# Shaping a minibinder against a DUF4402 protein

The target, a DUF4402 domain-containing protein from Sphingomonas, presents a surface of β-strands and adjoining loops, rich in aliphatic side chains and threonines. An 80-residue minibinder covers it with its own strands and loops.

Target sequence: MDYRKLLVAAALAAGLSAPAQAVPVSAAPDATGRALILVPLTLTKIDDLAFGTIVPSASVSGTVTINATTGARSVTGGVAAYPSDFGHRAYFGGAGSPNQQVIVAVTAPDELTSTTNSADKIPVLALTLDGSPIRSINPTTRTFFFGVGGVIEIGANQPEGLYESTFEVTATYL

Starting binder: MNKLFLYIYYYKGKYVVLVAVKGESSVLELDYDAGAFDSLEEAKASLDKAEKKAKRKAKKAKGLEGFEVIVEVFDNKDNQ

Folding the sequences together gives this model.
Amino acid sequence: MDYRKLLVAAALAAGLSAPAQAVPVSAAPDATGRALILVPLTLTKIDDLAFGTIVPSASVSGTVTINATTGARSVTGGVAAYPSDFGHRAYFGGAGSPNQQVIVAVTAPDELTSTTNSADKIPVLALTLDGSPIRSINPTTRTFFFGVGGVIEIGANQPEGLYESTFEVTATYL
Amino acid sequence: MNKLFLYIYYYKGKYVVLVAVKGESSVLELDYDAGAFDSLEEAKASLDKAEKKAKRKAKKAKGLEGFEVIVEVFDNKDNQ
Repeated sequence: MDYRKLLVAAALAAGLSAPAQAVPVSAAPDATGRALILVPLTLTKIDDLAFGTIVPSASVSGTVTINATTGARSVTGGVAAYPSDFGHRAYFGGAGSPNQQVIVAVTAPDELTSTTNSADKIPVLALTLDGSPIRSINPTTRTFFFGVGGVIEIGANQPEGLYESTFEVTATYL
Repeated sequence: MNKLFLYIYYYKGKYVVLVAVKGESSVLELDYDAGAFDSLEEAKASLDKAEKKAKRKAKKAKGLEGFEVIVEVFDNKDNQ
């Protein structure tokens, strides 16, 4: 066995036996940490949804609509609108962190129910919104607002009385 | 063309589906809350039924047909 080769190998091994230190590598690109702090949303009812006073037809059904943007009432079919009680849109105000987006949602009830005879119902055909459900919180006032309208069906000979229901309104940060 | 919007967003531990309908000359109608789901996959799987129900309701109530369907999925779970 050639001891000169062993000595060269031992010298190379001894020369390379200095503690090997791994050179650290950096991630590319650098990692980031982030947190977003939001103020809890508030949501306040300013007005209820009201369809006003309605006169049904004896023979022909119809609809009553409240426009979500203007609050204007319109009717179709045999229904007549009573001229001294026009109704109004529902209206809501919210507050939260400026420049954030929220989504607003409304869950329509199936029907309005007579307060004096629970068997009497008025179908709710739709609830409507005065624009996109996606809203931006005003950066200056820290507020947002939206109107809610709807459509109801009035039957022929709809029984007299006051009809009511509740509906849920929500706002959520996006 | 009429528009049908299907939104998915995170709210109170659930993935919520919101449906909205817009006719060409009408305001946006929030048609209904189409459900709340434990996972995004379940919420996405519900969209076909939500779309068909919303189209049928819009046709019956308003005579609306011919919808551009728009789906928007929000990644807002981390903002809760």

All structures and effects on binding are computed, not measured, and reflect a model's judgment of the interface.

## The binder's sheet face

Round 1 tries K62→M/F74→P. The binder's helical K62 has no steady target contact, while F74, in strand 4, rests against target I134 and L174. Predicted binding is far weaker, and no reliable pose emerges. Proline probably disrupts the strand, though the two changes are not separated.

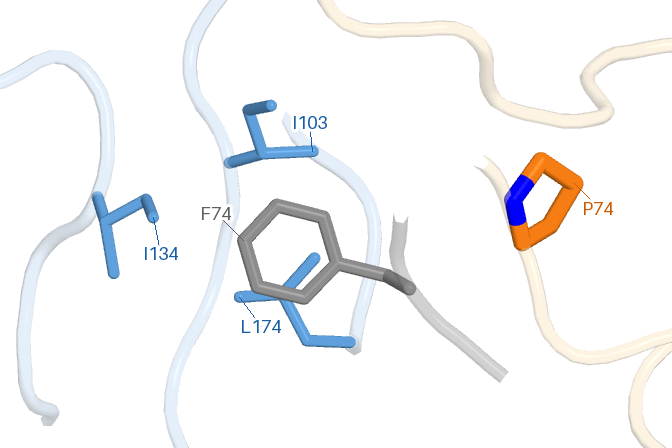
Binder F74→P, with the old side chain gray, the new one orange, and target I103, I134 and L174 blue. Each close-up shows one of several predicted models, with close polar atoms joined by dashes; some don't hold up in repeat predictions, and the text doesn't count them.

Round 2 makes Y7→P in strand 1, where the tyrosine covers target I103, P133 and I134. The calculation strongly disfavors it and cannot place the binder confidently. Proline lacks both the aromatic ring and the backbone NH that strands use to pair, and either loss could matter.

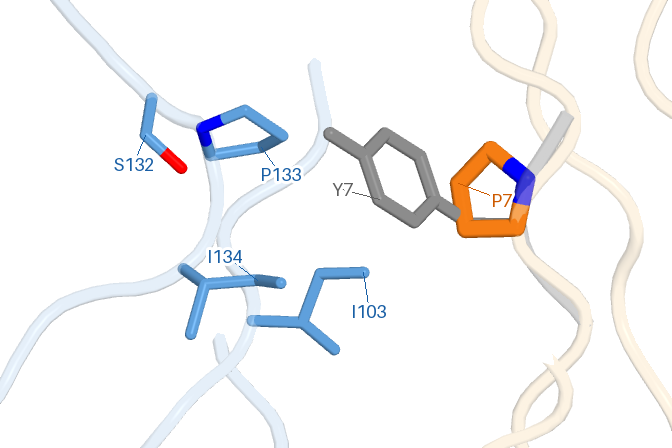
Y7→P laid onto the earlier pose, beside target I103, P133 and I134.

In round 3, Y9→M replaces a strand 1 tyrosine lying against target I103, T172 and L174. The change is expected to reduce affinity sharply. No dependable complex is predicted; perhaps a flexible chain cannot stand in for a broad, rigid ring.

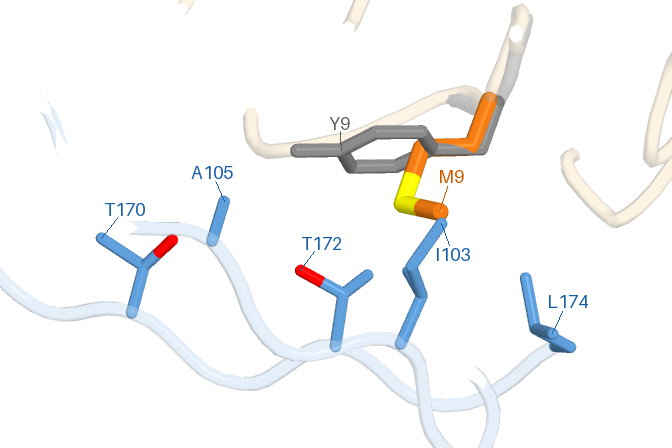
Y9→M overlaid on the earlier pose, near target I103, T172 and L174.

Round 4 combines Y7→F/D33→S. Y7 meets target I103, P133 and I134, and D33, in strand 3, grazes target T107. Predicted binding is much weaker, with the pose uncertain. The tyrosine hydroxyl may matter, but the contacts do not explain the loss, and neither change is tested alone.

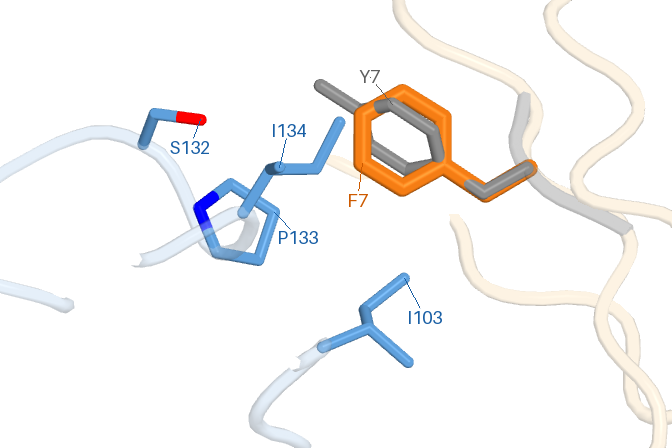
Y7→F superimposed on the earlier pose, with target I103, P133 and I134.

Round 5 tests Y9→L, again at the ring touching target I103, T172 and L174. It is heavily disfavored by the calculation and yields no trustworthy pose. Together with methionine, leucine suggests that hydrophobicity alone is insufficient here.

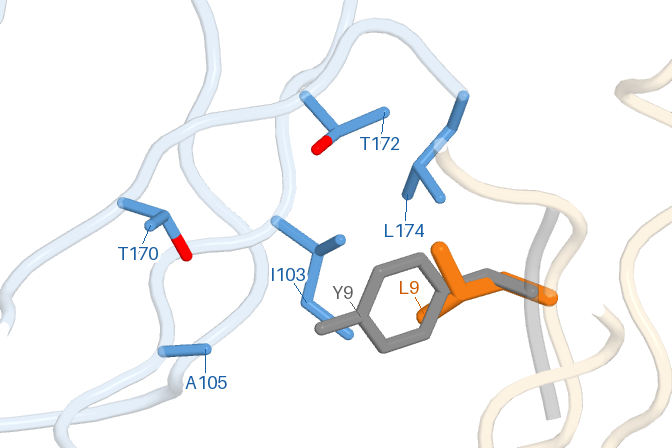
Y9→L with target I103, T172 and L174.

Round 6 introduces Y11→G/L18→E. Y11, in strand 1, lies on target T170 and T172, and L18, in strand 2, on target I103, A105 and P133. Expected affinity falls steeply, and the binder's placement is unresolved. Glycine removes packing and glutamate brings charge to a nonpolar patch, so either could be responsible.

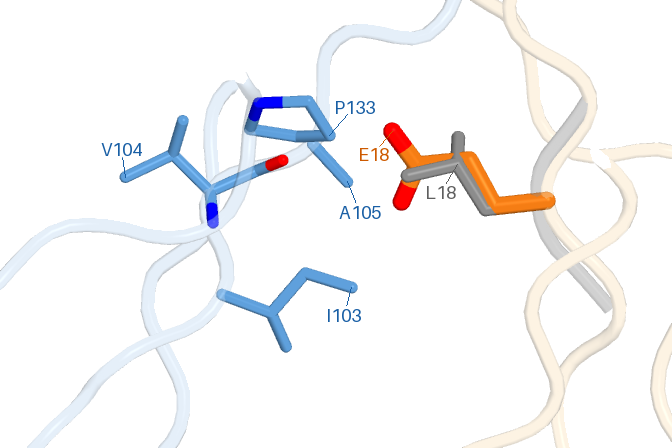
L18→E laid onto the earlier pose, facing target I103, A105 and P133.

Round 7 pairs Y9→F/N79→T. Y9 contacts target I103, T172 and L174, while the binder's loop residue N79 touches target L38 and hydrogen-bonds to the L174 backbone. Predicted binding is weaker, so the start remains the best design so far. F9 keeps the tyrosine's partners, but T79 only brushes target Y173 and L174. The lost loop hydrogen bond is a plausible cause, although the missing hydroxyl may contribute.

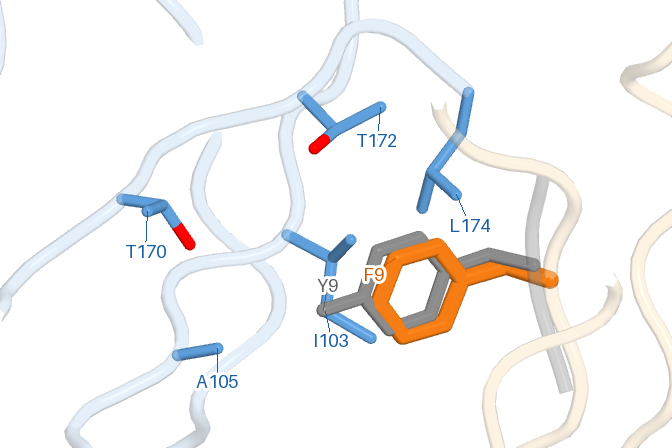
Y9→F against target I103, T172 and L174.

## Strand 3 and its surroundings

Round 8 makes L28→D in the loop before strand 3. The leucine leans on target G131, S132 and P133 and shares a backbone hydrogen bond with target L129. Predicted binding is far stronger, and the change is carried forward.

D28 itself only skims target N67, A68, T69, T128, L129 and G131, but its neighbors rearrange. Binder E29 takes over the backbone bond to target L129, binder V27 reaches target T69, and binder L30 trades target L129 for A126. Aspartate, which suits loops better than strands, may let this segment settle into a more favorable register.

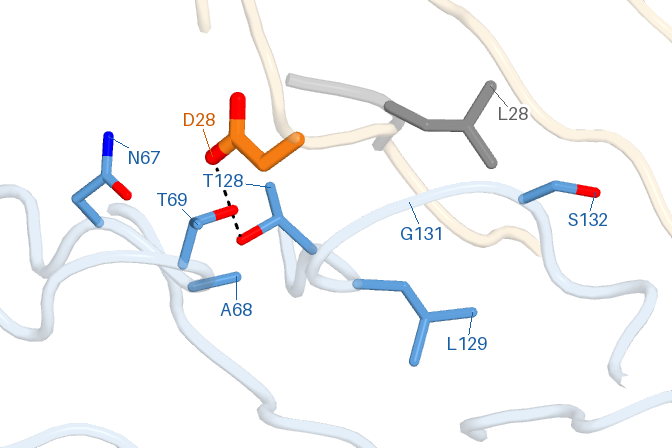
L28→D amid target N67, A68, T69, L129 and G131.

Round 9 adds D33→K/K62→F. At this stage D33 lightly touches target V106 and T107, and K62 just reaches target T128. The pair is expected to enhance affinity, and both changes are kept. K33 forms a backbone hydrogen bond with target V106, F62 settles onto target A126, T128 and V151, and binder Q80 gains a hydrogen bond to target T172. Longer strand pairing and new hydrophobic packing could each help, but their shares are unknown.

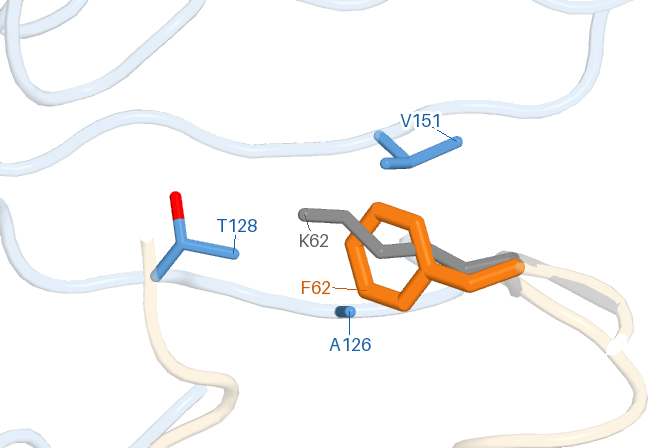
K62→F beside target A126, T128 and V151.

Round 10 tries L18→I/N79→Q. L18 sits on target I103, A105 and P133, while N79 contacts target L38 and the L174 backbone. The calculation disfavors the pair, which is dropped. I18 loses target A105, and Q79 has no steady partner. Binder E29 also loses its contacts with target L129, G131 and S132, though binder D31 gains a hydrogen bond to the target L129 backbone. Side-chain branching, length or both apparently matter even when the chemistry is conserved.

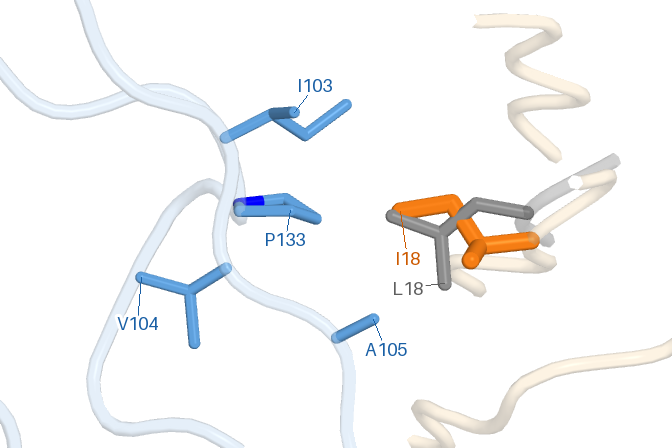
L18→I near target I103, A105 and P133.

In round 11, D31→I alters a strand 3 aspartate that hydrogen-bonds to the target V106 backbone, pairs backbones with target L127 and touches target L129. Predicted binding is stronger, making this the best design so far. I31 retains the backbone pairing and nestles against target V106, T128, L129 and P133. Its nonpolar packing and preference for strands probably outweigh the lost hydrogen bond.

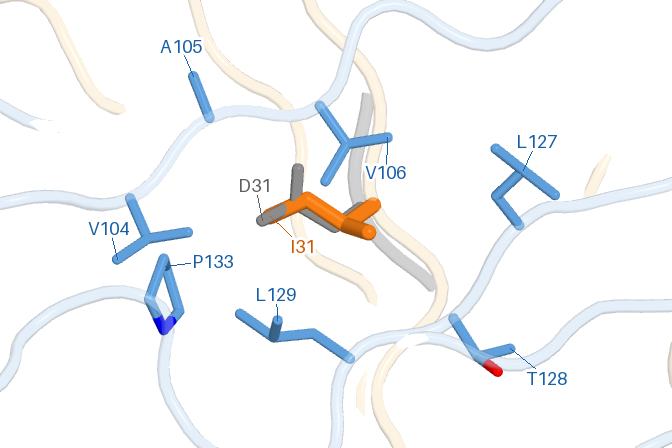
D31→I among target V106, L127, T128, L129 and P133.

Round 12 makes I31→F, replacing the isoleucine that meets target V106, T128, L129 and P133. Expected affinity is about the same, so I31 stays. The ring keeps the backbone pairing and reaches target V104, A105 and V148, but leaves P133. Binder D28 loses target N67, and binder E29 loses its bond to target S132. Gains and losses may cancel.

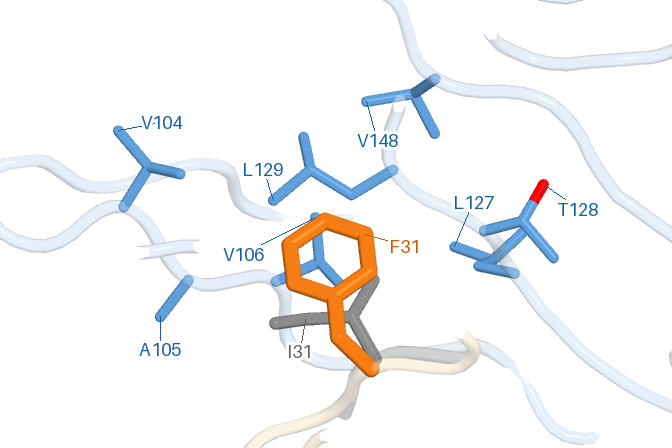
I31→F with target V104, A105, V106, L129 and V148.

Round 13 tests E29→Y. The glutamate pairs backbones with target L129, touches target G131 and hydrogen-bonds to the target S132 backbone. The calculation shows no clear preference, and E29 is retained. Y29 preserves the pairing and lies across target G131, S132 and P133, but the S132 bond disappears, as do binder D28's contact with target N67 and its bond to the T69 backbone. Added packing seems to offset these losses.

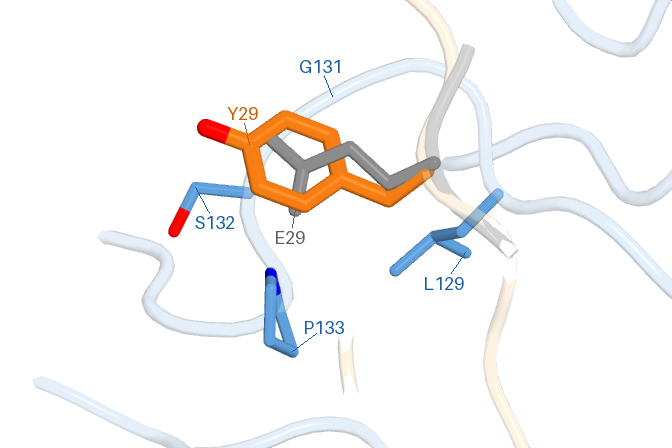
E29→Y alongside target L129, G131, S132 and P133.

Round 14 makes E29→L at the same contact with target L129, G131 and S132. Predicted binding is essentially unchanged, and glutamate stays. L29 keeps the backbone pairing and target G131, but not the S132 bond. Binder D28 loses the same contacts as in round 13, and binder N79 leaves target L38. All three residues tried at position 29 share the backbone bond, which may matter more than the side chain.

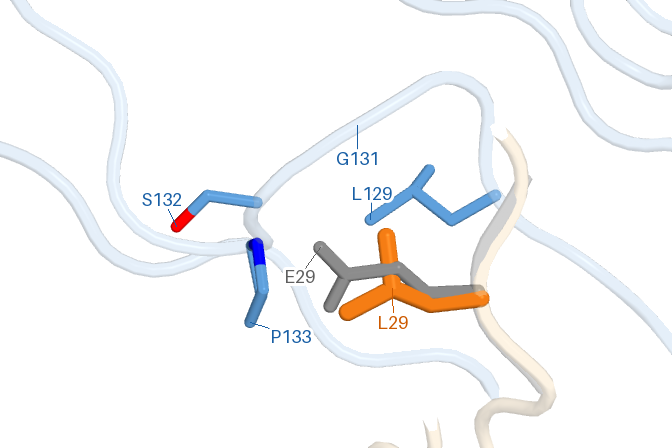
E29→L next to target L129, G131 and S132.

## The helix contact

Round 15 tries F62→L, where the ring covers target A126, T128 and V151. Computed binding stays about level, and F62 is kept. L62 merely grazes target V151, so the contacts do not explain this tolerance. The ring's packing may contribute less than it appears to.

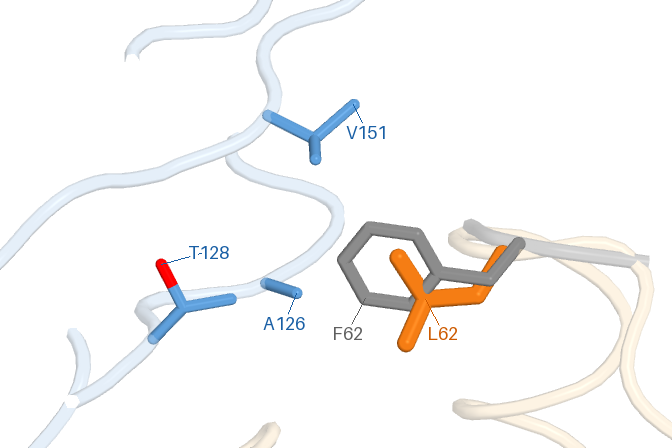
F62→L facing target A126, T128 and V151.

## The whole interface

The best design overall carries L28→D/D31→I/D33→K/K62→F, and its predicted binding is far stronger than that of the start.

Final binder: MNKLFLYIYYYKGKYVVLVAVKGESSVDELIYKAGAFDSLEEAKASLDKAEKKAKRKAKKAFGLEGFEVIVEVFDNKDNQ

In its confidently modelled interface, binder D28 rests against target N67 and A68 and hydrogen-bonds to A68 and T69. The binder's helix also meets target L125 through K57, K60 and A61.

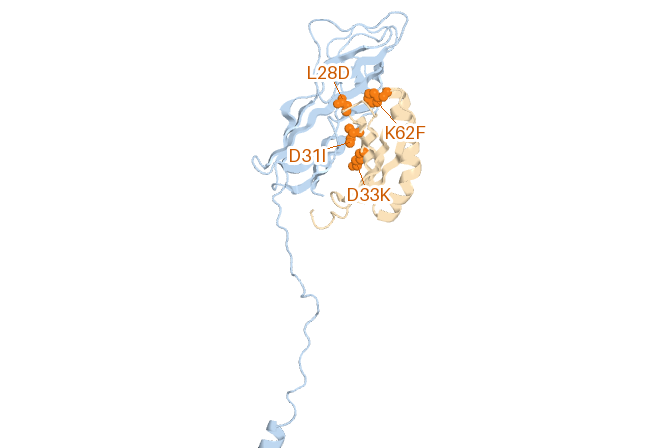
The final complex, with the target pale blue, the binder pale orange, and side chains that differ from the start as orange spheres.

The predictions favor a binder that covers target I103, P133, I134 and T172 with aromatic and nonpolar side chains: tyrosines at binder positions 7, 9 and 11, leucine at 18 and phenylalanine at 74. They also favor aspartate at 28, followed by a strand whose positions 29, 31 and 33 pair backbones with target L129, L127 and V106. Binder position 31 does better with isoleucine or phenylalanine than with aspartate, while 29 accepts varied side chains and 62 accepts phenylalanine or leucine.

The calculation disfavors proline at binder position 7 and methionine or leucine at 9. On the less certain evidence of paired changes, it also argues against phenylalanine at 7, glycine at 11, glutamate or isoleucine at 18, proline at 74, and replacing the asparagine at 79.